Q: The target is adenosylcobinamide kinase from Bacillaceae, possibly just one domain, with this sequence: MARIIFISGGVRSGKSRLAEKLAIDRAYYHGKHLHYIATAQPSDKEMMLRIQHHQKQRQESGKKWMTWEQPRKVHQLATHFSSNDIILLDCLTTLLNNEFFYENRWSDYEFQQQIYANLVQGIKELSSKVDTLILVSNEIFHDVISDEPLVLVYGKMLGRLHQKIVKLADEAYLVDAGCLIQMKGGEEYERLNGRWNRL

The starting binder is a nanobody: QLQLVESGGGLVQPGGSLRLSCEASGFIENIIFTYWYRQAPGKQRELVAFIVSNGKINYADSVKGRFTISRDNAKNTVYLQMNSLRPEDTAIYYCVTLQHQPTGMAHYWGKGTPVTVSS

What is the site like?

A: Helices on the target present a hydrophobic patch of Phe101, Leu150, Val151 and Tyr154. Its loops add Trp106 and charged residues such as Arg12 and Glu148. All structures and binding outcomes here are computed, not measured. Numbering runs sequentially along each chain, with no antibody scheme.

Q: Are the binder swaps Pro102→Glu and Thr103→Arg expected to increase affinity?

A: Yes, an increase is expected, making this mutant the best design so far. In CDR3, Thr103 only grazes the target, whereas arginine reaches target His142 and forms a salt bridge with target Asp176. Position 102 stays peripheral, but binder Gln101 and Gly104 gain backbone hydrogen bonds. The loop may sit better, though neither swap can be credited alone.

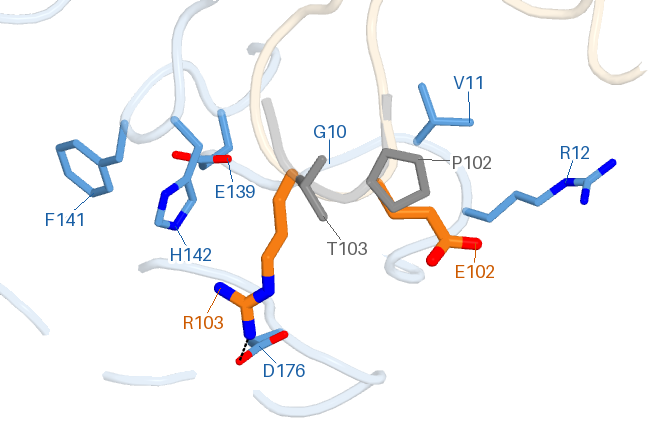
Thr103→Arg and Pro102→Glu near target Val11, His142 and Asp176, with old side chains gray, new ones orange and target residues blue. Throughout, dashed lines are the polar contacts of just the one model drawn; the text goes by what most predictions agree on, which may be fewer bonds.

Q: Is predicted binding lower or higher after Phe33→Met?

A: Much lower. This CDR1 ring lies against target Phe101, Leu150, Val151 and Tyr154, and methionine keeps only the first two. Both side chains are hydrophobic, so the patch probably needs the breadth of a ring.

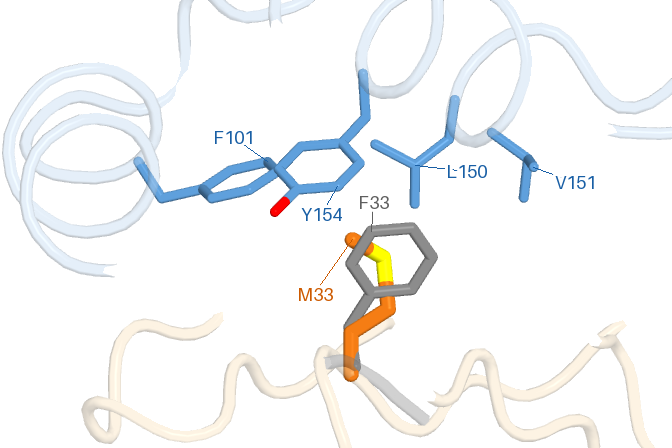
Phe33→Met beside target Phe101, Leu150, Val151 and Tyr154.

Q: What is the verdict on Ile28→Gly with Asn54→Tyr: tighter, looser or the same?

A: Looser, by prediction. In CDR2, Tyr54 gives up asparagine's hydrogen bond to target Asn98 for one to the backbone of target Asn97, plus wider contact. Position 28 hardly meets the target either way, but neighboring binder Glu29 loses its salt bridge to target Arg12. Glycine may loosen CDR1, although either swap could be responsible.

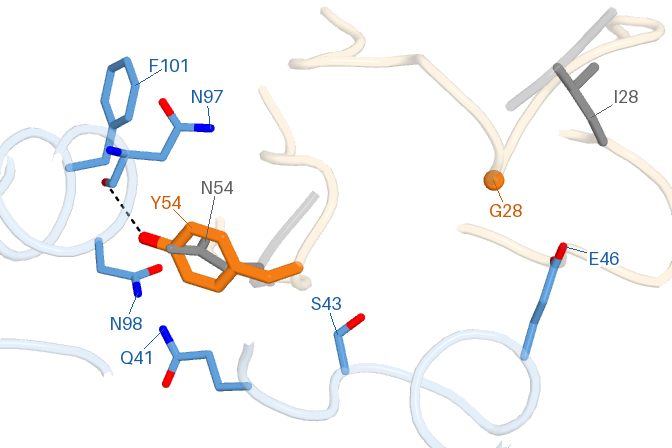
Asn54→Tyr and Ile28→Gly with target Gln41, Glu46, Asn97 and Asn98.

Q: Should Asn54→Ser with Gln101→Ile raise affinity?

A: No; essentially no change is expected, and neither is kept. The shorter serine loses the hydrogen bond to target Asn98. Binder position 101 bonds to target Val11 backbone to backbone, which isoleucine can also do.

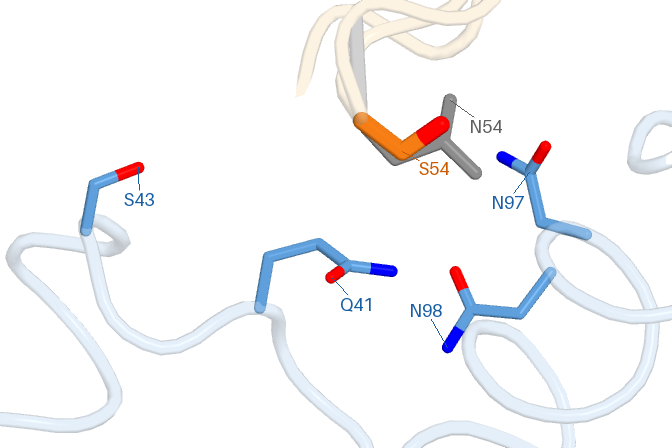
Asn54→Ser near target Gln41, Ser43 and Asn98.

Q: Does His100→Thr make binding lower or higher?

A: Lower, as modelled. This CDR3 histidine rests against target Thr93 and Asn138. Threonine retains only the Asn138 contact, probably because it is too short to span both.

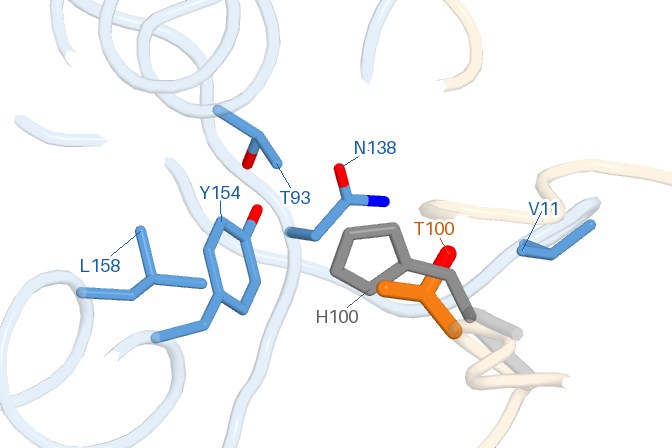
His100→Thr with target Thr93, Asn138 and Tyr154.

Q: Tighter, looser or the same for Leu98→Asn with Arg103→Lys?

A: Looser is the prediction. Leu98 in CDR3 touches target Val151 and Tyr154, and the polar asparagine loses the tyrosine contact. Lysine keeps the positive charge at 103 but loses both the salt bridge to target Asp176 and the contact with target His142. Either loss could matter.

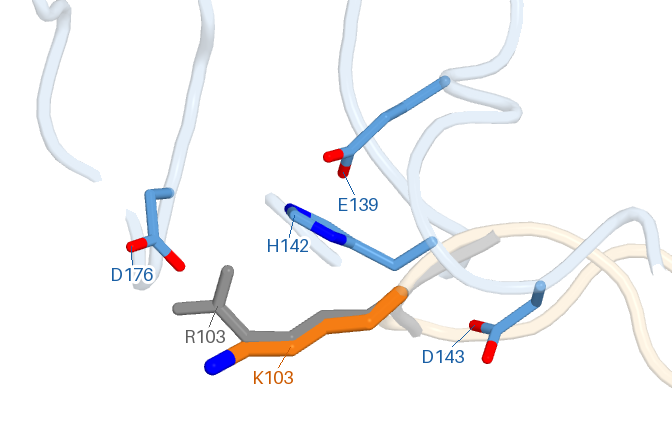
Arg103→Lys among target Glu139, His142, Asp143 and Asp176.

Q: Is Phe27→Glu expected to increase affinity?

A: No; it should stay about level, so phenylalanine remains. This CDR1 ring leans on target Arg12, which glutamate scarcely reaches despite its opposite charge. That arginine's salt bridge moves from binder Glu29 to binder Glu102, perhaps an even exchange.

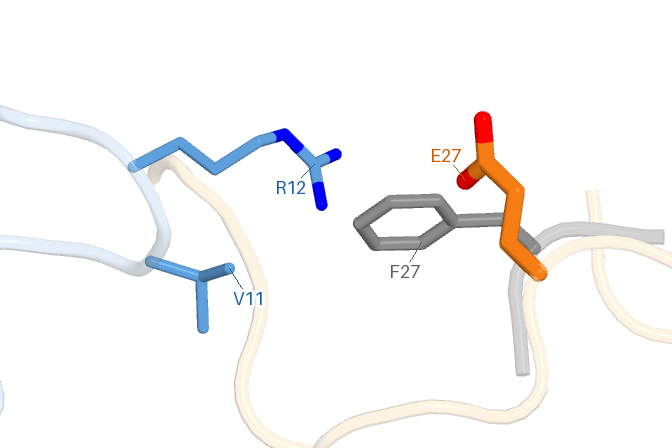
Phe27→Glu beside target Val11 and Arg12.

Q: Is binding lower or higher after Tyr35→Asn?

A: Predicted binding is higher, and this becomes the best design so far. The CDR1 tyrosine contacts target Leu150 and Val151, while asparagine only brushes Leu150. Elsewhere, binder Asn73 gains a hydrogen bond to target Asp44 and binder Asn30 loses one to target Glu46. These contacts don't explain the improvement.

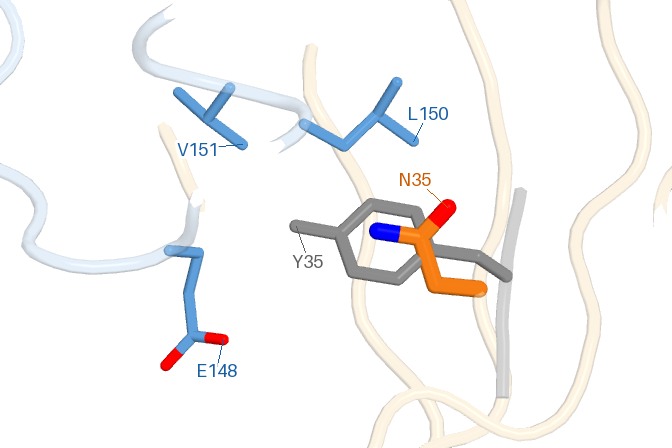
Tyr35→Asn near target Glu148, Leu150 and Val151.

Q: What is the verdict on Asn54→Asp with His107→Phe?

A: Looser, as computed. Asp54 loses the hydrogen bond to target Asn98. In CDR3, phenylalanine lies along target Val144, Ile145 and Ser146 but cannot make histidine's hydrogen bond to that serine. Binder Arg45 also loses its salt bridge to target Glu148. The lost polar contacts may be the cost, but the swaps aren't separated.

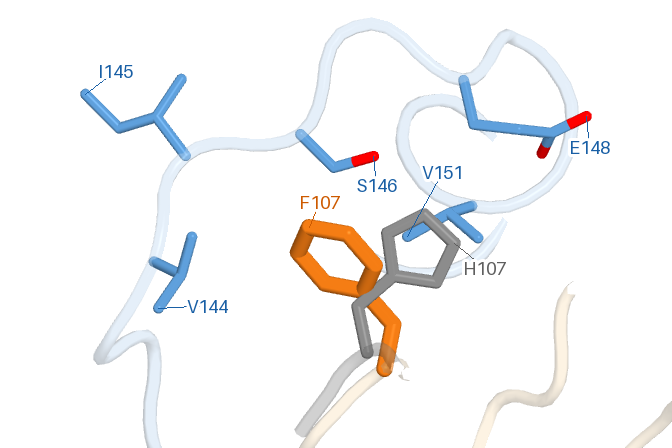
His107→Phe with target Val144, Ile145, Ser146 and Glu148.

Q: Should His107→Leu increase affinity?

A: Yes, an increase is expected, and leucine joins the best design so far. It keeps histidine's contact with target Val151 while giving up the hydrogen bond to target Ser146 and the contact with target Glu148. That bond seems dispensable, but no new contact accounts for the gain.

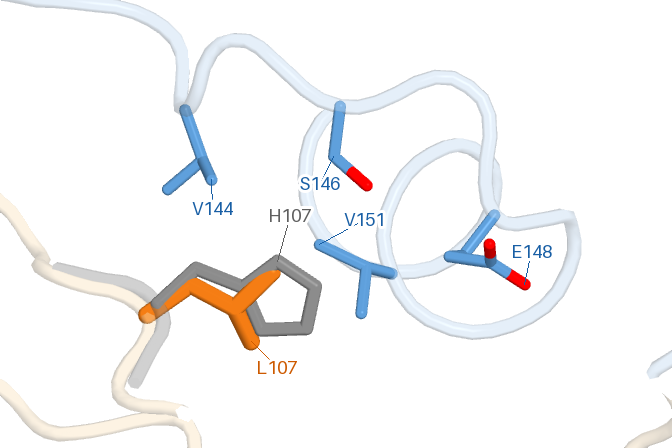
His107→Leu near target Ser146, Glu148 and Val151.

Q: Does Phe50→His leave predicted binding lower or higher?

A: Far lower. Phe50 in CDR2 nestles against target Phe101, Trp106 and Leu150. The smaller, more polar histidine loses the tryptophan, and binder Phe33, Leu47 and Lys56 also lose contacts on the patch. This suggests that Phe50 supports a whole hydrophobic cluster.

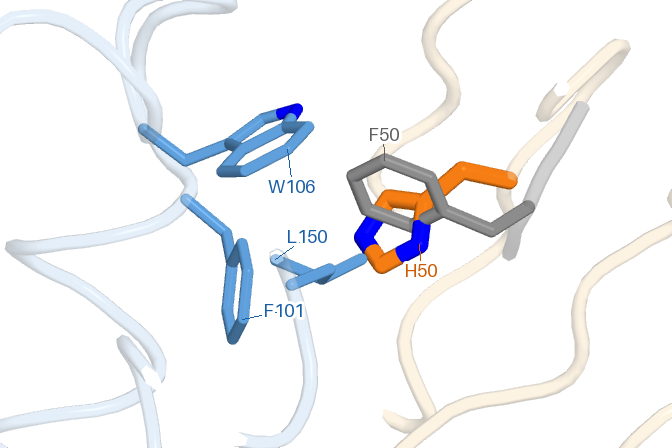
Phe50→His beside target Phe101, Trp106 and Leu150.

Q: Tighter, looser or the same with Asn58→Phe?

A: About the same in the prediction, so it is not kept. This CDR2 asparagine touches target Asn104, and the ring extends to target Phe101 and Glu103 too. Covering that partly polar surface apparently adds little.

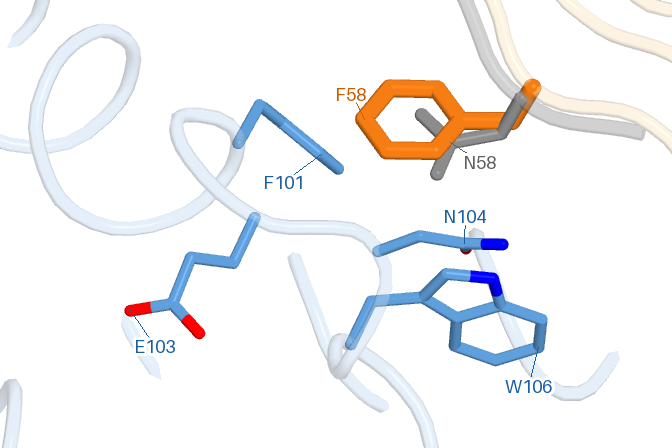
Asn58→Phe with target Phe101, Glu103 and Asn104.

Q: Is an affinity increase expected from Phe33→Val with Asn58→Asp?

A: No; a large decrease is expected. Valine reaches only Leu150 on the target's patch, while Asp58 adds a hydrogen bond to target Asn104. Losing the ring is the likelier cause, given Phe33→Met, though aspartate may contribute.

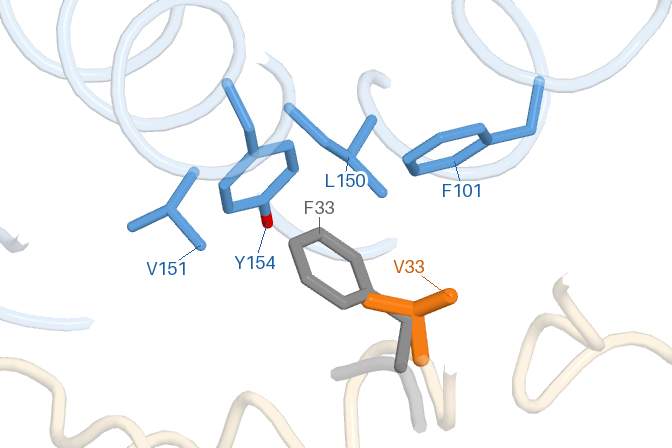
Phe33→Val beside target Phe101, Leu150, Val151 and Tyr154.

Q: Is binding lower or higher with Gln101→Ile alone?

A: Neither; predicted binding is essentially the same, and glutamine stays. The backbone hydrogen bond with target Val11 persists, suggesting that the main chain does the work here.

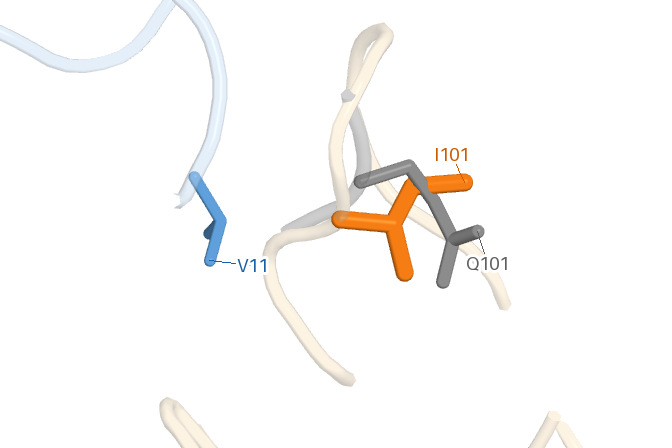
Gln101→Ile next to target Val11.

Q: What is the verdict on Asn30→Tyr with Phe33→Asn?

A: Much looser, as modelled. In CDR1, Tyr30 keeps the contact with target Val11, adds target Arg50 and bonds through its backbone to target Glu46. The small, polar Asn33, however, only skims the hydrophobic patch. That fits the other mutants lacking Phe33, although the tyrosine's own effect is unknown.

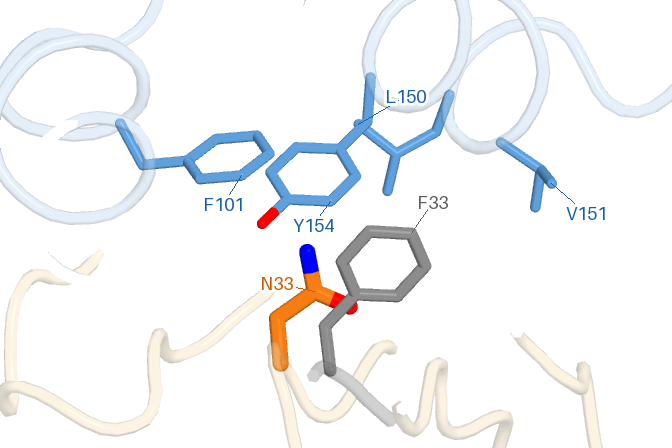
Phe33→Asn with target Phe101, Leu150, Val151 and Tyr154.

Q: Are Asn30→Gly and Leu107→Gln expected to increase affinity?

A: Yes, an increase is expected, and both enter the best design so far. Gly30 gives up contact with target Val11 and gains a backbone hydrogen bond to target Glu46. Gln107 exchanges contact with target Val151 for a hydrogen bond to target Ser146. Glycine's flexibility and glutamine's long, polar side chain may suit these spots, but their contributions can't be separated.

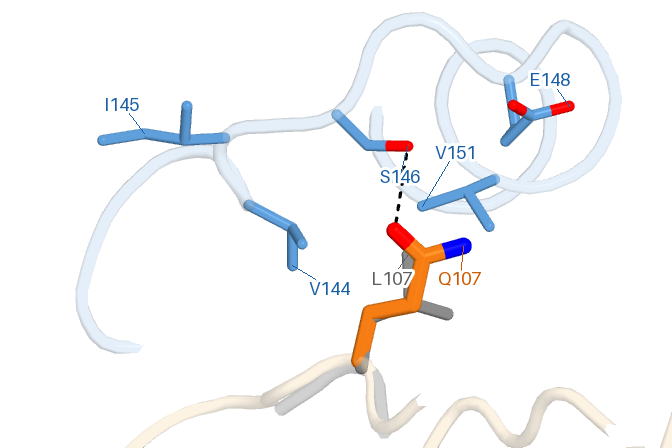
Leu107→Gln near target Ser146, Glu148 and Val151.

Q: On this background, does Asn58→Phe make binding lower or higher?

A: Neither; the prediction is again about the same, and asparagine stays. The ring replaces a hydrogen bond to target Asn104 with contacts across target Phe101, Glu103 and Asn104, while binder Leu47 loses touch with target Leu150. Gains and losses may cancel.

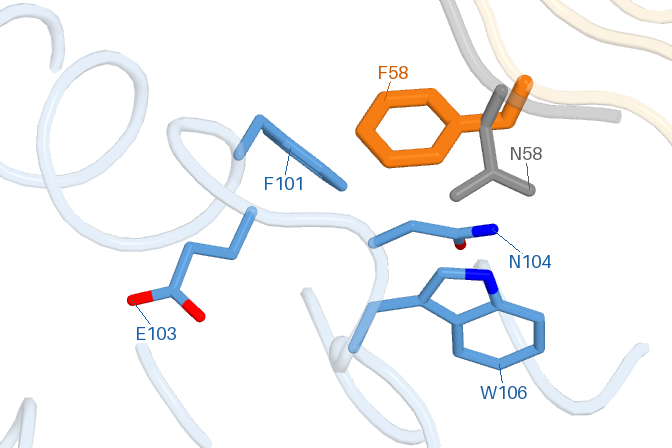
Asn58→Phe among target Phe101, Glu103, Asn104 and Trp106.

Q: Which design comes out best overall?

A: The one carrying Asn30→Gly, Tyr35→Asn, Pro102→Glu, Thr103→Arg and His107→Gln. It is predicted to bind far better than the start, with a confidently modelled interface. Its sequence is: QLQLVESGGGLVQPGGSLRLSCEASGFIEGIIFTNWYRQAPGKQRELVAFIVSNGKINYADSVKGRFTISRDNAKNTVYLQMNSLRPEDTAIYYCVTLQHQERGMAQYWGKGTPVTVSS

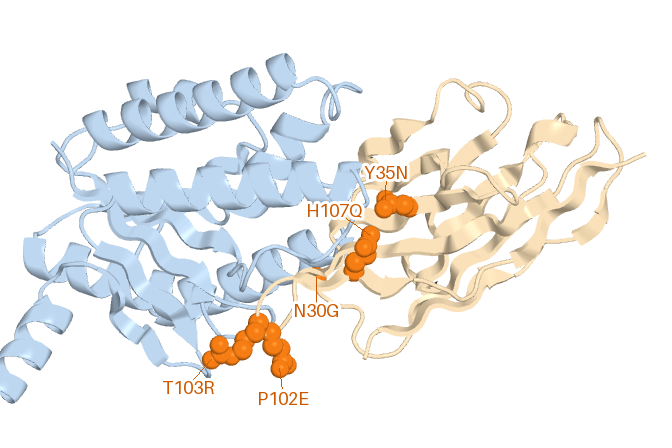
The final complex, with the target pale blue, the binder pale orange and side chains that differ from the start as orange spheres.

Q: What does this target want from a binder?

A: Above all, the predictions favor phenylalanine at binder positions 33 and 50, covering the target's hydrophobic patch and Trp106. In CDR3 they favor histidine at 100 and, on evidence from paired swaps, a hydrophobic leucine at 98 and an arginine at 103 that reaches target Asp176. Binder framework residues Tyr37 and Arg45 hold target Glu148, though no swap tests them.

Around that core, they prefer asparagine to tyrosine at binder position 35, and glycine at 30 paired with glutamine at 107. Binder positions 27, 58 and 101 tolerate the single swaps tried without benefit. The predictions argue against smaller or more polar side chains at 33 and 50, shortening 100, and assuming that more contact alone means tighter binding.